# Tuning a minibinder against a tubulin/FtsZ GTPase domain protein

The target is a tubulin/FtsZ GTPase domain-containing protein from Bacteroidales, possibly just one domain of it. Its binding site spans helices and loops that mix aromatic, aliphatic and charged side chains.

Target sequence: MSKTMILAIGGAGCNMAETIMYVANAHWVKEAAYLFADSDMERLSKLRKKGFETLSLQCESDLFPTEKLRGVEKLYILAGLGGMTGGKFAEIAAKSAKSDGVGNVALIVTLPFVFEGSGKSAKATEALKSLSDLPVKVLNNEELTERYPDINFINAFEYSDKEALSAIESGLL

Starting minibinder, 82 residues: SITITPDMPKEVRRALRELIKDRTRRSFAAADAFEAEHADDDGTGPNGPLIRRIRETIAKFFANNPKELARRKANGELADDD

A model of the two together, with the target as the first chain:
């Protein structure tokens, strides 16, 4: 009944969203509109060839175009806060959507694994502060290394994507 | 992790396999950057255990995936040890 959109931002967000699209069990998650936003034009070209809706972001700009959000009533934003695009645009997109009249905006964001480097960890921590007035589910990826004994750096992002799926399907936001 | 099942459509199974390959490439890029950031670490510093675990995981991965090792060497994605 309500128009729901899943907005993926950056490489981590886009990978999470595409995985969720294919493997989700909840009907409303499968029926949601998906929008893939990134600054990486090769990634967007591949997504567009699959028939997905895309949005090009310019990292030099603070503009998040909201035309493709028209009519959305519930917006879920998926982003990795350690990434350049996701870290910058998670907050910008959420605030732009609310300013444009989207009444219900929630975020599911990841904090990076230690193996991704201290620079990404610092970036993610700073980006998280800017989300304090919004409904946010924070997925701390490094905590997964304690929960799952078979996790390693090669399969780490698959575990992260499954946590994001669980978070969105729970409906707690 | 992600389960690909036979009852999924063929196009979905192909897309999921491609996503897993992309994640693997991203993981190796991150591991390479992490080892470069800690190149002076001889394994006795605070990151030594993580560095050793990364190297062990890479070795185990290529032992189980010899075609991928050959592909990366052919593409110049790994240093040629031989």
């Amino acid at each position: 009944m309500s128009k729901t959109m899943i907005l993926a931002i950056g490489g981590a967000g886009c990978n999470m969203a595409e995985t969720i699209m294919y493997v989700a069990n909840a009907h409303w998650v499968k029926e949601a509109a998906y929008l893939f936003a990134d600054s990486d034009m090769e990634r967007l070209s591949k997504l567009r060839k699959k028939g997905f809706e895309t949005l090009s972001l310019q990292c030099e700009s603070d503009l998040f175009p909201t035309e493709k959000l028209r009519g959305v009533e519930k917006l879920y934003i998926l982003a990795g806060l350690g990434g350049m695009t996701g870290g910058k645009f998670a907050e910008i997109a959420a605030k732009s959507a609310k300013s444009d009249g989207v009444g219900n905006v929630a975020l599911i964001v990841t904090l990076p694994f230690v193996f991704e480097g201290s620079g990404k960890s610092a970036k993610a921590t700073e980006a998280l502060k800017s989300l304090s007035d919004l409904p946010v589910k924070v997925l701390n990826n490094e905590e997964l290394t304690e929960r799952y004994p078979d996790i390693n750096f090669i399969n780490a992002f698959e575990y992260s994507d499954k946590e994001a799926l669980s978070a969105i399907e729970s409906g707690l936001l | 992790s992600i389960t690909i099942t036979p009852d999924m459509p063929k196009e979905v199974r192909r897309a999921l396999r491609e996503l897993i390959k992309d994640r693997t490439r991203r993981s190796f890029a991150a591991a390479d950057a992490f080892e470069a950031e800690h190149a002076d670490d001889d394994g006795t510093g605070p990151n030594g255990p993580l560095i050793r675990r990364i190297r062990e995981t890479i070795a185990k991965f290529f032992a189980n995936n010899p075609k991928e090792l050959a592909r990366r060497k052919a593409n110049g994605e790994l240093a040629d040890d031989d």

Every structure and outcome here is computed rather than measured. Each round alters the baseline, meaning the best design so far.

## Round 1: leucine 16 to valine, leucine 50 to phenylalanine

One would expect this variant to bind far more weakly than the baseline. Binder Leu16 originally rests against target Tyr22 and Val23, and binder Leu50 against target Phe115. The variant cannot be placed reliably, and either change could be responsible.

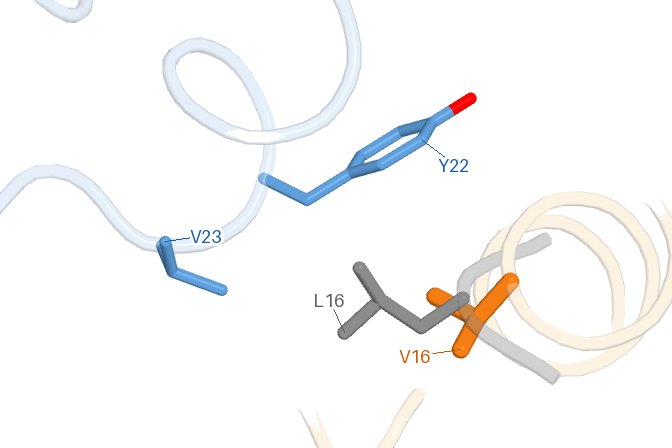
Leucine 16 to valine beside target Tyr22 and Val23, with the old side chain gray, the new orange and target residues blue. Each close-up shows one of several predicted models, with close polar atoms joined by dashes; the text follows the consensus of the predictions, so the two can differ.

## Round 2: valine 12 to alanine, glutamate 37 to phenylalanine

If the binder undergoes these changes, its complex is predicted to form far less readily. In the baseline, Val12 touches target Tyr22 and Glu37 hydrogen-bonds to target Ser118. Alanine offers less surface and phenylalanine cannot make that bond, but no dependable arrangement emerges to check either explanation.

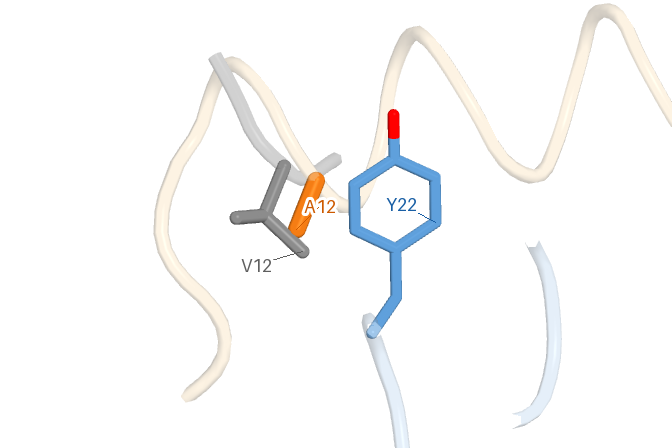
Valine 12 to alanine beside target Tyr22.

## Round 3: glutamate 37 to asparagine

Judged against the baseline, this variant's predicted hold is far looser, and its placement uncertain. Shorter, uncharged asparagine may, like phenylalanine, fail to replace glutamate's bond to target Ser118.

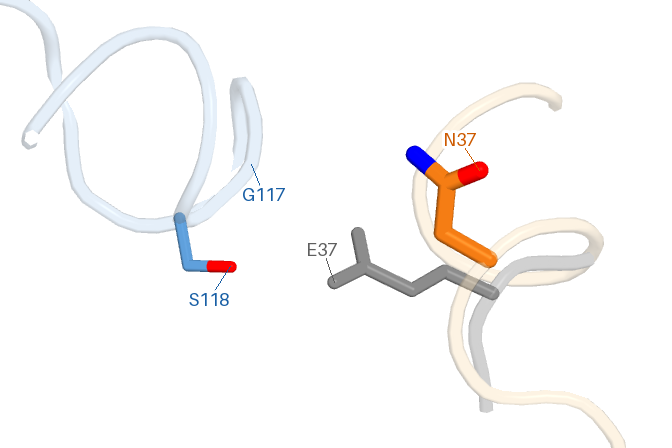
Glutamate 37 to asparagine near target Gly117 and Ser118.

## Round 4: phenylalanine 28 to isoleucine

With this change, computed binding comes out weaker than for the baseline. Binder Phe28 lies against target Phe153 and Ile154, whereas isoleucine only grazes Phe153. Binder Ala30 also leaves target Phe115, so lost packing may explain the decline.

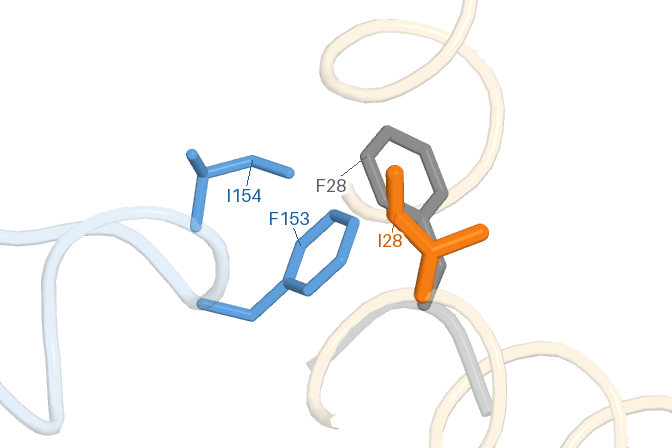
Phenylalanine 28 to isoleucine beside target Phe153 and Ile154.

## Round 5: arginine 26 to phenylalanine, isoleucine 54 to tyrosine

One would expect this variant to bind far more weakly than the baseline. Binder Arg26 contacts target Ala12 and Phe157, and binder Ile54 meets target Phe153. The new rings may crowd these spots, though the variant yields no trustworthy complex to inspect.

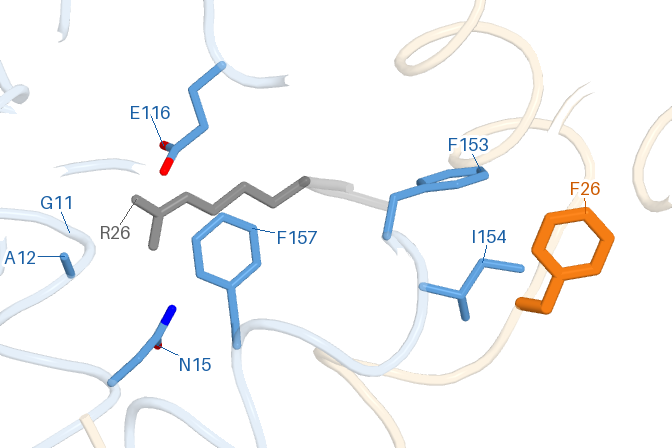
Arginine 26 to phenylalanine, overlaid on the earlier pose, near target Ala12 and Phe157.

## Round 6: phenylalanine 28 to lysine

If the binder takes this change, its complex is predicted to form far more readily, and the variant becomes the baseline. Lys28 keeps contact with target Phe153 but releases Ile154, and the binder shifts. Binder Thr24 replaces Ser27 in hydrogen-bonding to the backbone of target Phe153, while binder Leu16 and Leu19 gain target Thr19 and Asn15, respectively.

Removing the ring cannot be the whole story, since isoleucine does that too. Perhaps lysine's long, flexible chain permits the new seating while its charged tip stays in water.

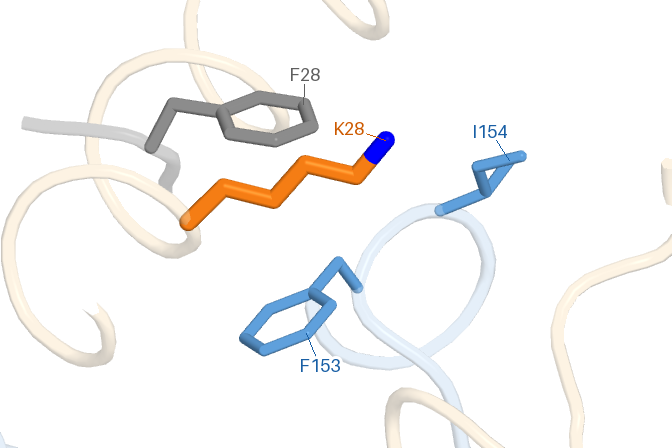
Phenylalanine 28 to lysine beside target Phe153 and Ile154.

## Round 7: alanine 15 to tyrosine

Judged against the new baseline, this variant's modelled hold is far looser. Binder Ala15 sits against target Tyr22, and with tyrosine no convincing placement appears. There is probably too little room for a ring.

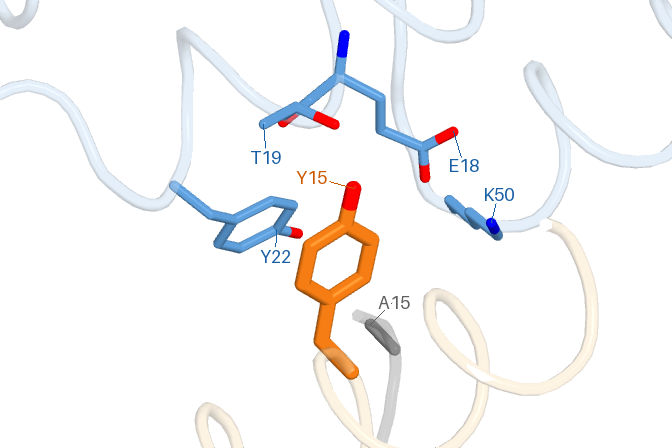
Alanine 15 to tyrosine near target Glu18, Thr19, Tyr22 and Lys50.

## Round 8: isoleucine 4 to arginine, aspartate 22 to tryptophan

With these changes, predicted binding comes out far weaker, and the binder's position is unresolved. In the baseline, Ile4 only brushes target Glu158, as Asp22 does target Asn15. Such faint contacts do not explain the loss.

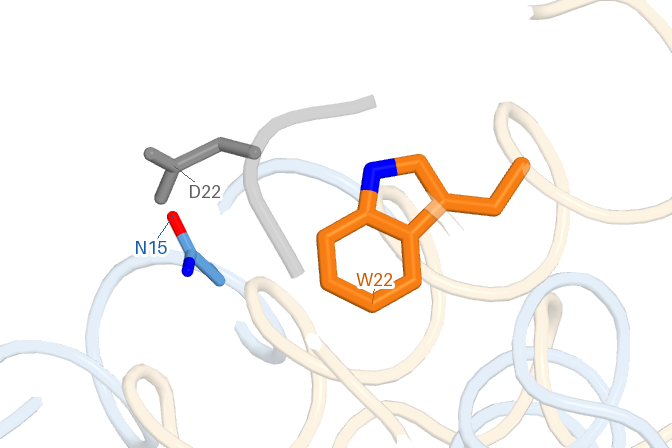
Aspartate 22 to tryptophan, overlaid on the earlier pose, near target Asn15.

## Round 9: phenylalanine 61 to aspartate

One would expect this variant to bind far more weakly than the baseline. Since the shift in round 6, binder Phe61 nestles among target Phe113, Phe115, Thr145, Ile151, Asn152, Phe153 and Ala156. With aspartate the binder moves, and this position touches only target Ile154. A largely hydrophobic pocket likely suits a ring much better than a charge, which is costly to bury.

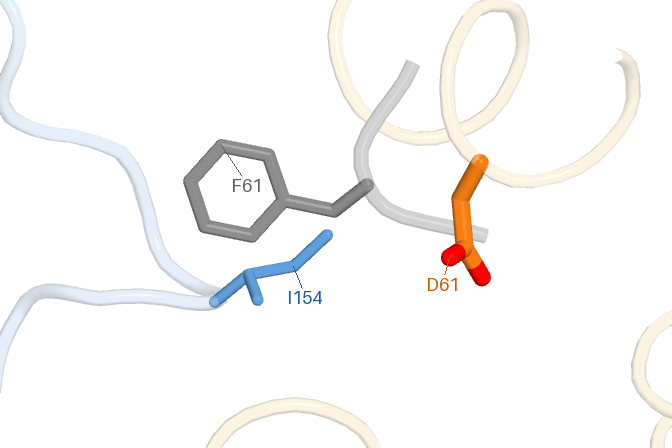
Phenylalanine 61 to aspartate near target Ile154, with the old binder overlaid on the new pose.

## Round 10: asparagine 64 to aspartate

If the binder undergoes this change, its complex is expected to form far less readily. Binder Asn64 hydrogen-bonds to the backbone of target Pro149 and Ile151 and lies against Asp150. Aspartate keeps no stable contact, and the binder shifts. Although similar in shape, its side chain cannot donate hydrogen bonds, and target Asp150 may repel it.

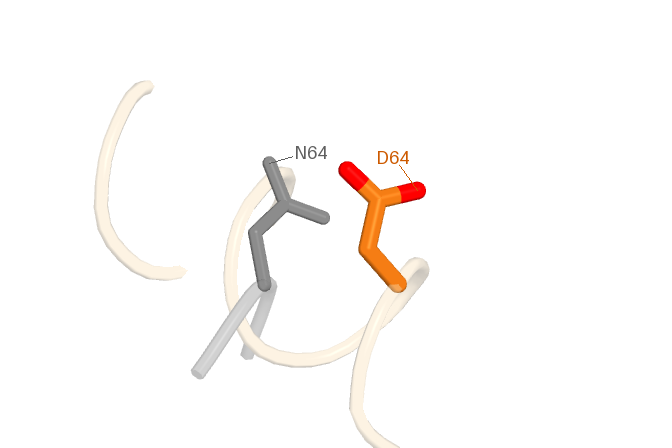
Asparagine 64 to aspartate, with the old binder overlaid on the new pose and no target residue close enough to draw.

## Round 11: threonine 3 to arginine, phenylalanine 61 to tyrosine

Judged against the baseline, this variant's predicted hold is far looser. Arg3 loses threonine's hydrogen bonds to target Glu158, and as the binder moves, Tyr61 leaves the pocket for target Ile154. The added hydroxyl may fit poorly, but the two effects cannot be separated.

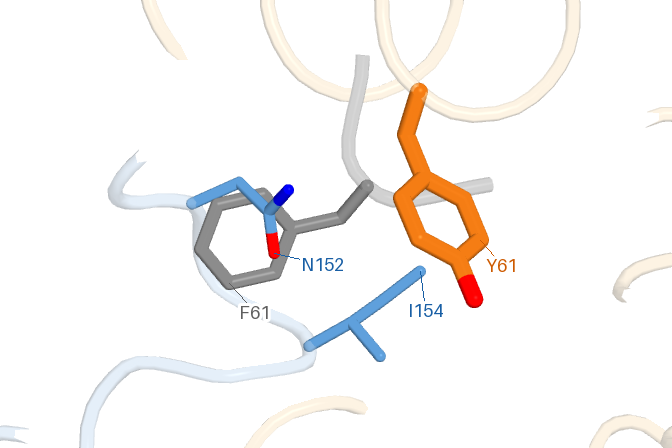
Phenylalanine 61 to tyrosine near target Asn152 and Ile154, with the old binder overlaid on the new pose.

## Round 12: serine 27 to leucine, phenylalanine 62 to methionine

With these changes, computed binding comes out stronger than for the baseline, and both are carried forward. Binder Ser27 touches only target Phe157, while leucine also reaches Phe113, Phe115, Glu116 and Phe153. Binder position 62 contacts target Phe153 before and after. Fuller packing in the aromatic cluster is a plausible reason, although neither change is tested alone.

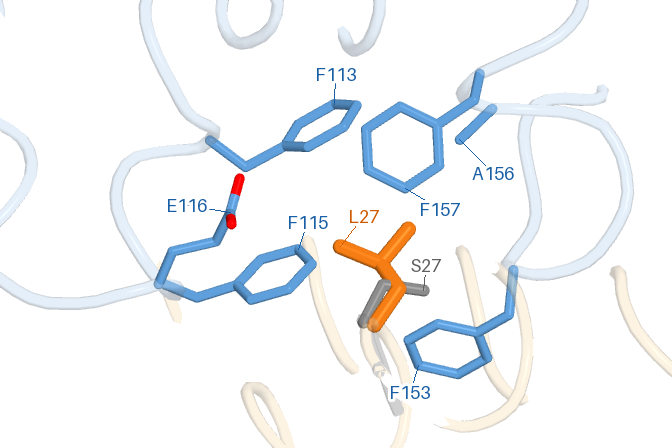
Serine 27 to leucine among target Phe113, Phe115, Phe153 and Phe157.

## Round 13: arginine 23 to lysine

One would expect this variant to bind about as tightly as the baseline, which stays. Lysine preserves arginine's salt bridge with target Asp161, hydrogen bond to Thr19 and packing against Asn15 and Phe157. Either long, positive side chain seems to serve.

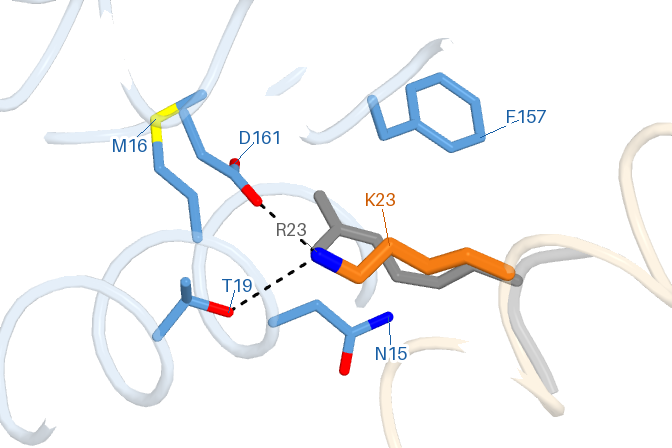
Arginine 23 to lysine near target Asn15, Thr19, Phe157 and Asp161.

## Round 14: isoleucine 20 to alanine, arginine 23 to proline

If the binder takes both changes, its complex is predicted to form far less readily, with no reliable geometry. Binder Ile20 only skims target Ile154 and Glu158, whereas binder Arg23 pairs with target Asp161. Proline removes that charge and probably disturbs the binder's first helix, though alanine may contribute too.

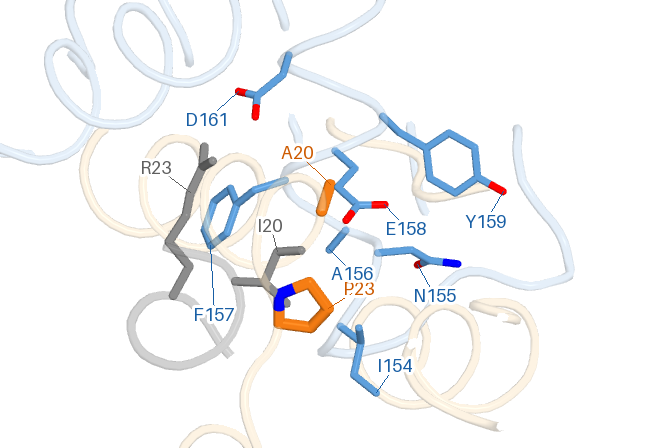
Isoleucine 20 to alanine and arginine 23 to proline, overlaid on the earlier pose, near target Ile154, Glu158 and Asp161.

## Round 15: isoleucine 2 to histidine

Judged against the baseline, this variant's modelled hold is neither clearly firmer nor looser, so isoleucine stays. Histidine gives up packing against target Val23, Glu158 and Lys162 but keeps the backbone hydrogen bond to Glu158. A new bond from binder Ser1 to the same glutamate may compensate.

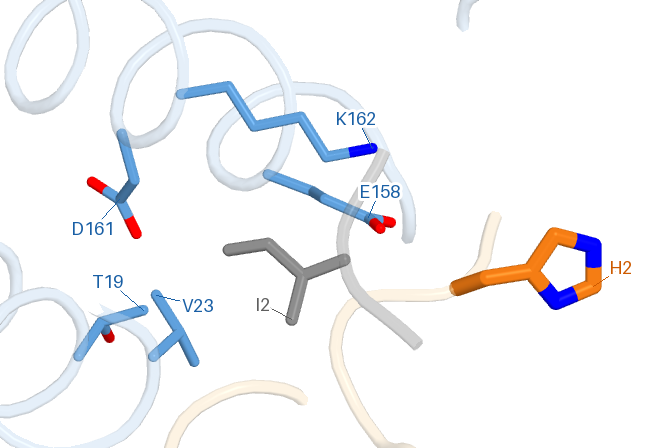
Isoleucine 2 to histidine near target Val23, Glu158 and Lys162.

## Round 16: methionine 62 to lysine

With this change, predicted binding comes out about equal to the baseline, which is retained. Binder Met62 rests on target Phe153, while lysine scarcely reaches it. That contact appears dispensable, which hints that leucine matters more in round 12.

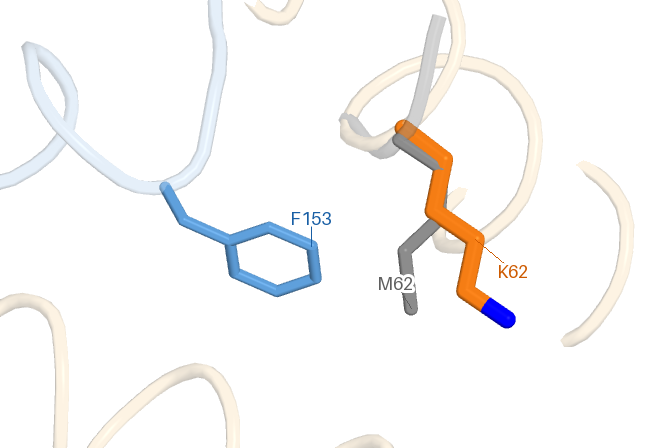
Methionine 62 to lysine beside target Phe153.

## Round 17: arginine 23 to lysine, isoleucine 54 to threonine

One would expect this variant to bind about as tightly as the baseline, and neither change is kept. Lys23 retains the salt bridge to target Asp161 but not the bond to Thr19. Thr54 keeps target Phe115 and loses Val114, which binder Leu50 picks up, perhaps offsetting the loss.

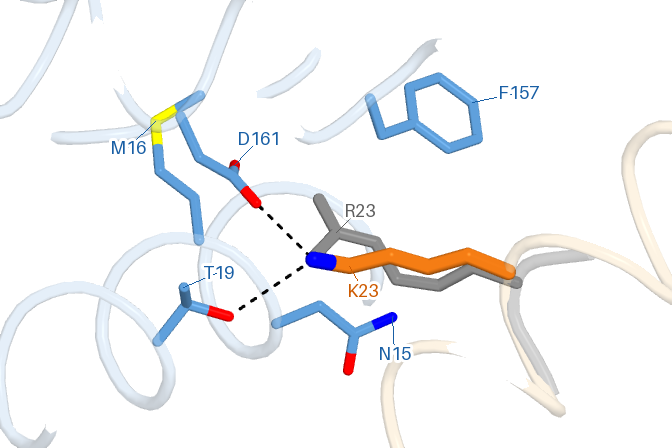
Arginine 23 to lysine beside target Asn15, Thr19, Phe157 and Asp161.

## What this target wants from a binder

The best design comes from round 12 and combines phenylalanine 28 to lysine, serine 27 to leucine and phenylalanine 62 to methionine. It is predicted to bind far better than the start, with a confidently modelled interface.

Final sequence: SITITPDMPKEVRRALRELIKDRTRRLKAAADAFEAEHADDDGTGPNGPLIRRIRETIAKFMANNPKELARRKANGELADDD

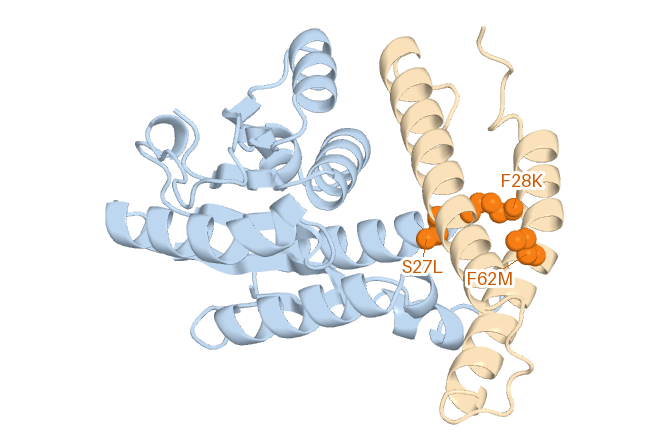
The final complex, with the target pale blue, the binder pale orange and side chains that differ from the start as orange spheres.

The predictions favor hydrophobic packing against target Phe113, Phe115 and Phe153, supplied by binder Phe61 and probably helped by Leu27. Around that core they favor a hydrogen-bond donor, asparagine, at binder position 64 for the target's loop backbone, and arginine or lysine at 23 for target Asp161. At binder position 28 they prefer lysine to phenylalanine or isoleucine, and at 15 a small side chain facing target Tyr22. Binder positions 2, 54 and 62 tolerate the polar replacements tried.

The predictions disfavor aspartate at binder positions 61 or 64, a bulky ring at 15 and, at least in the starting arrangement, asparagine at 37. Tyrosine at 61 and proline at 23 also look risky, although each appears only alongside another change.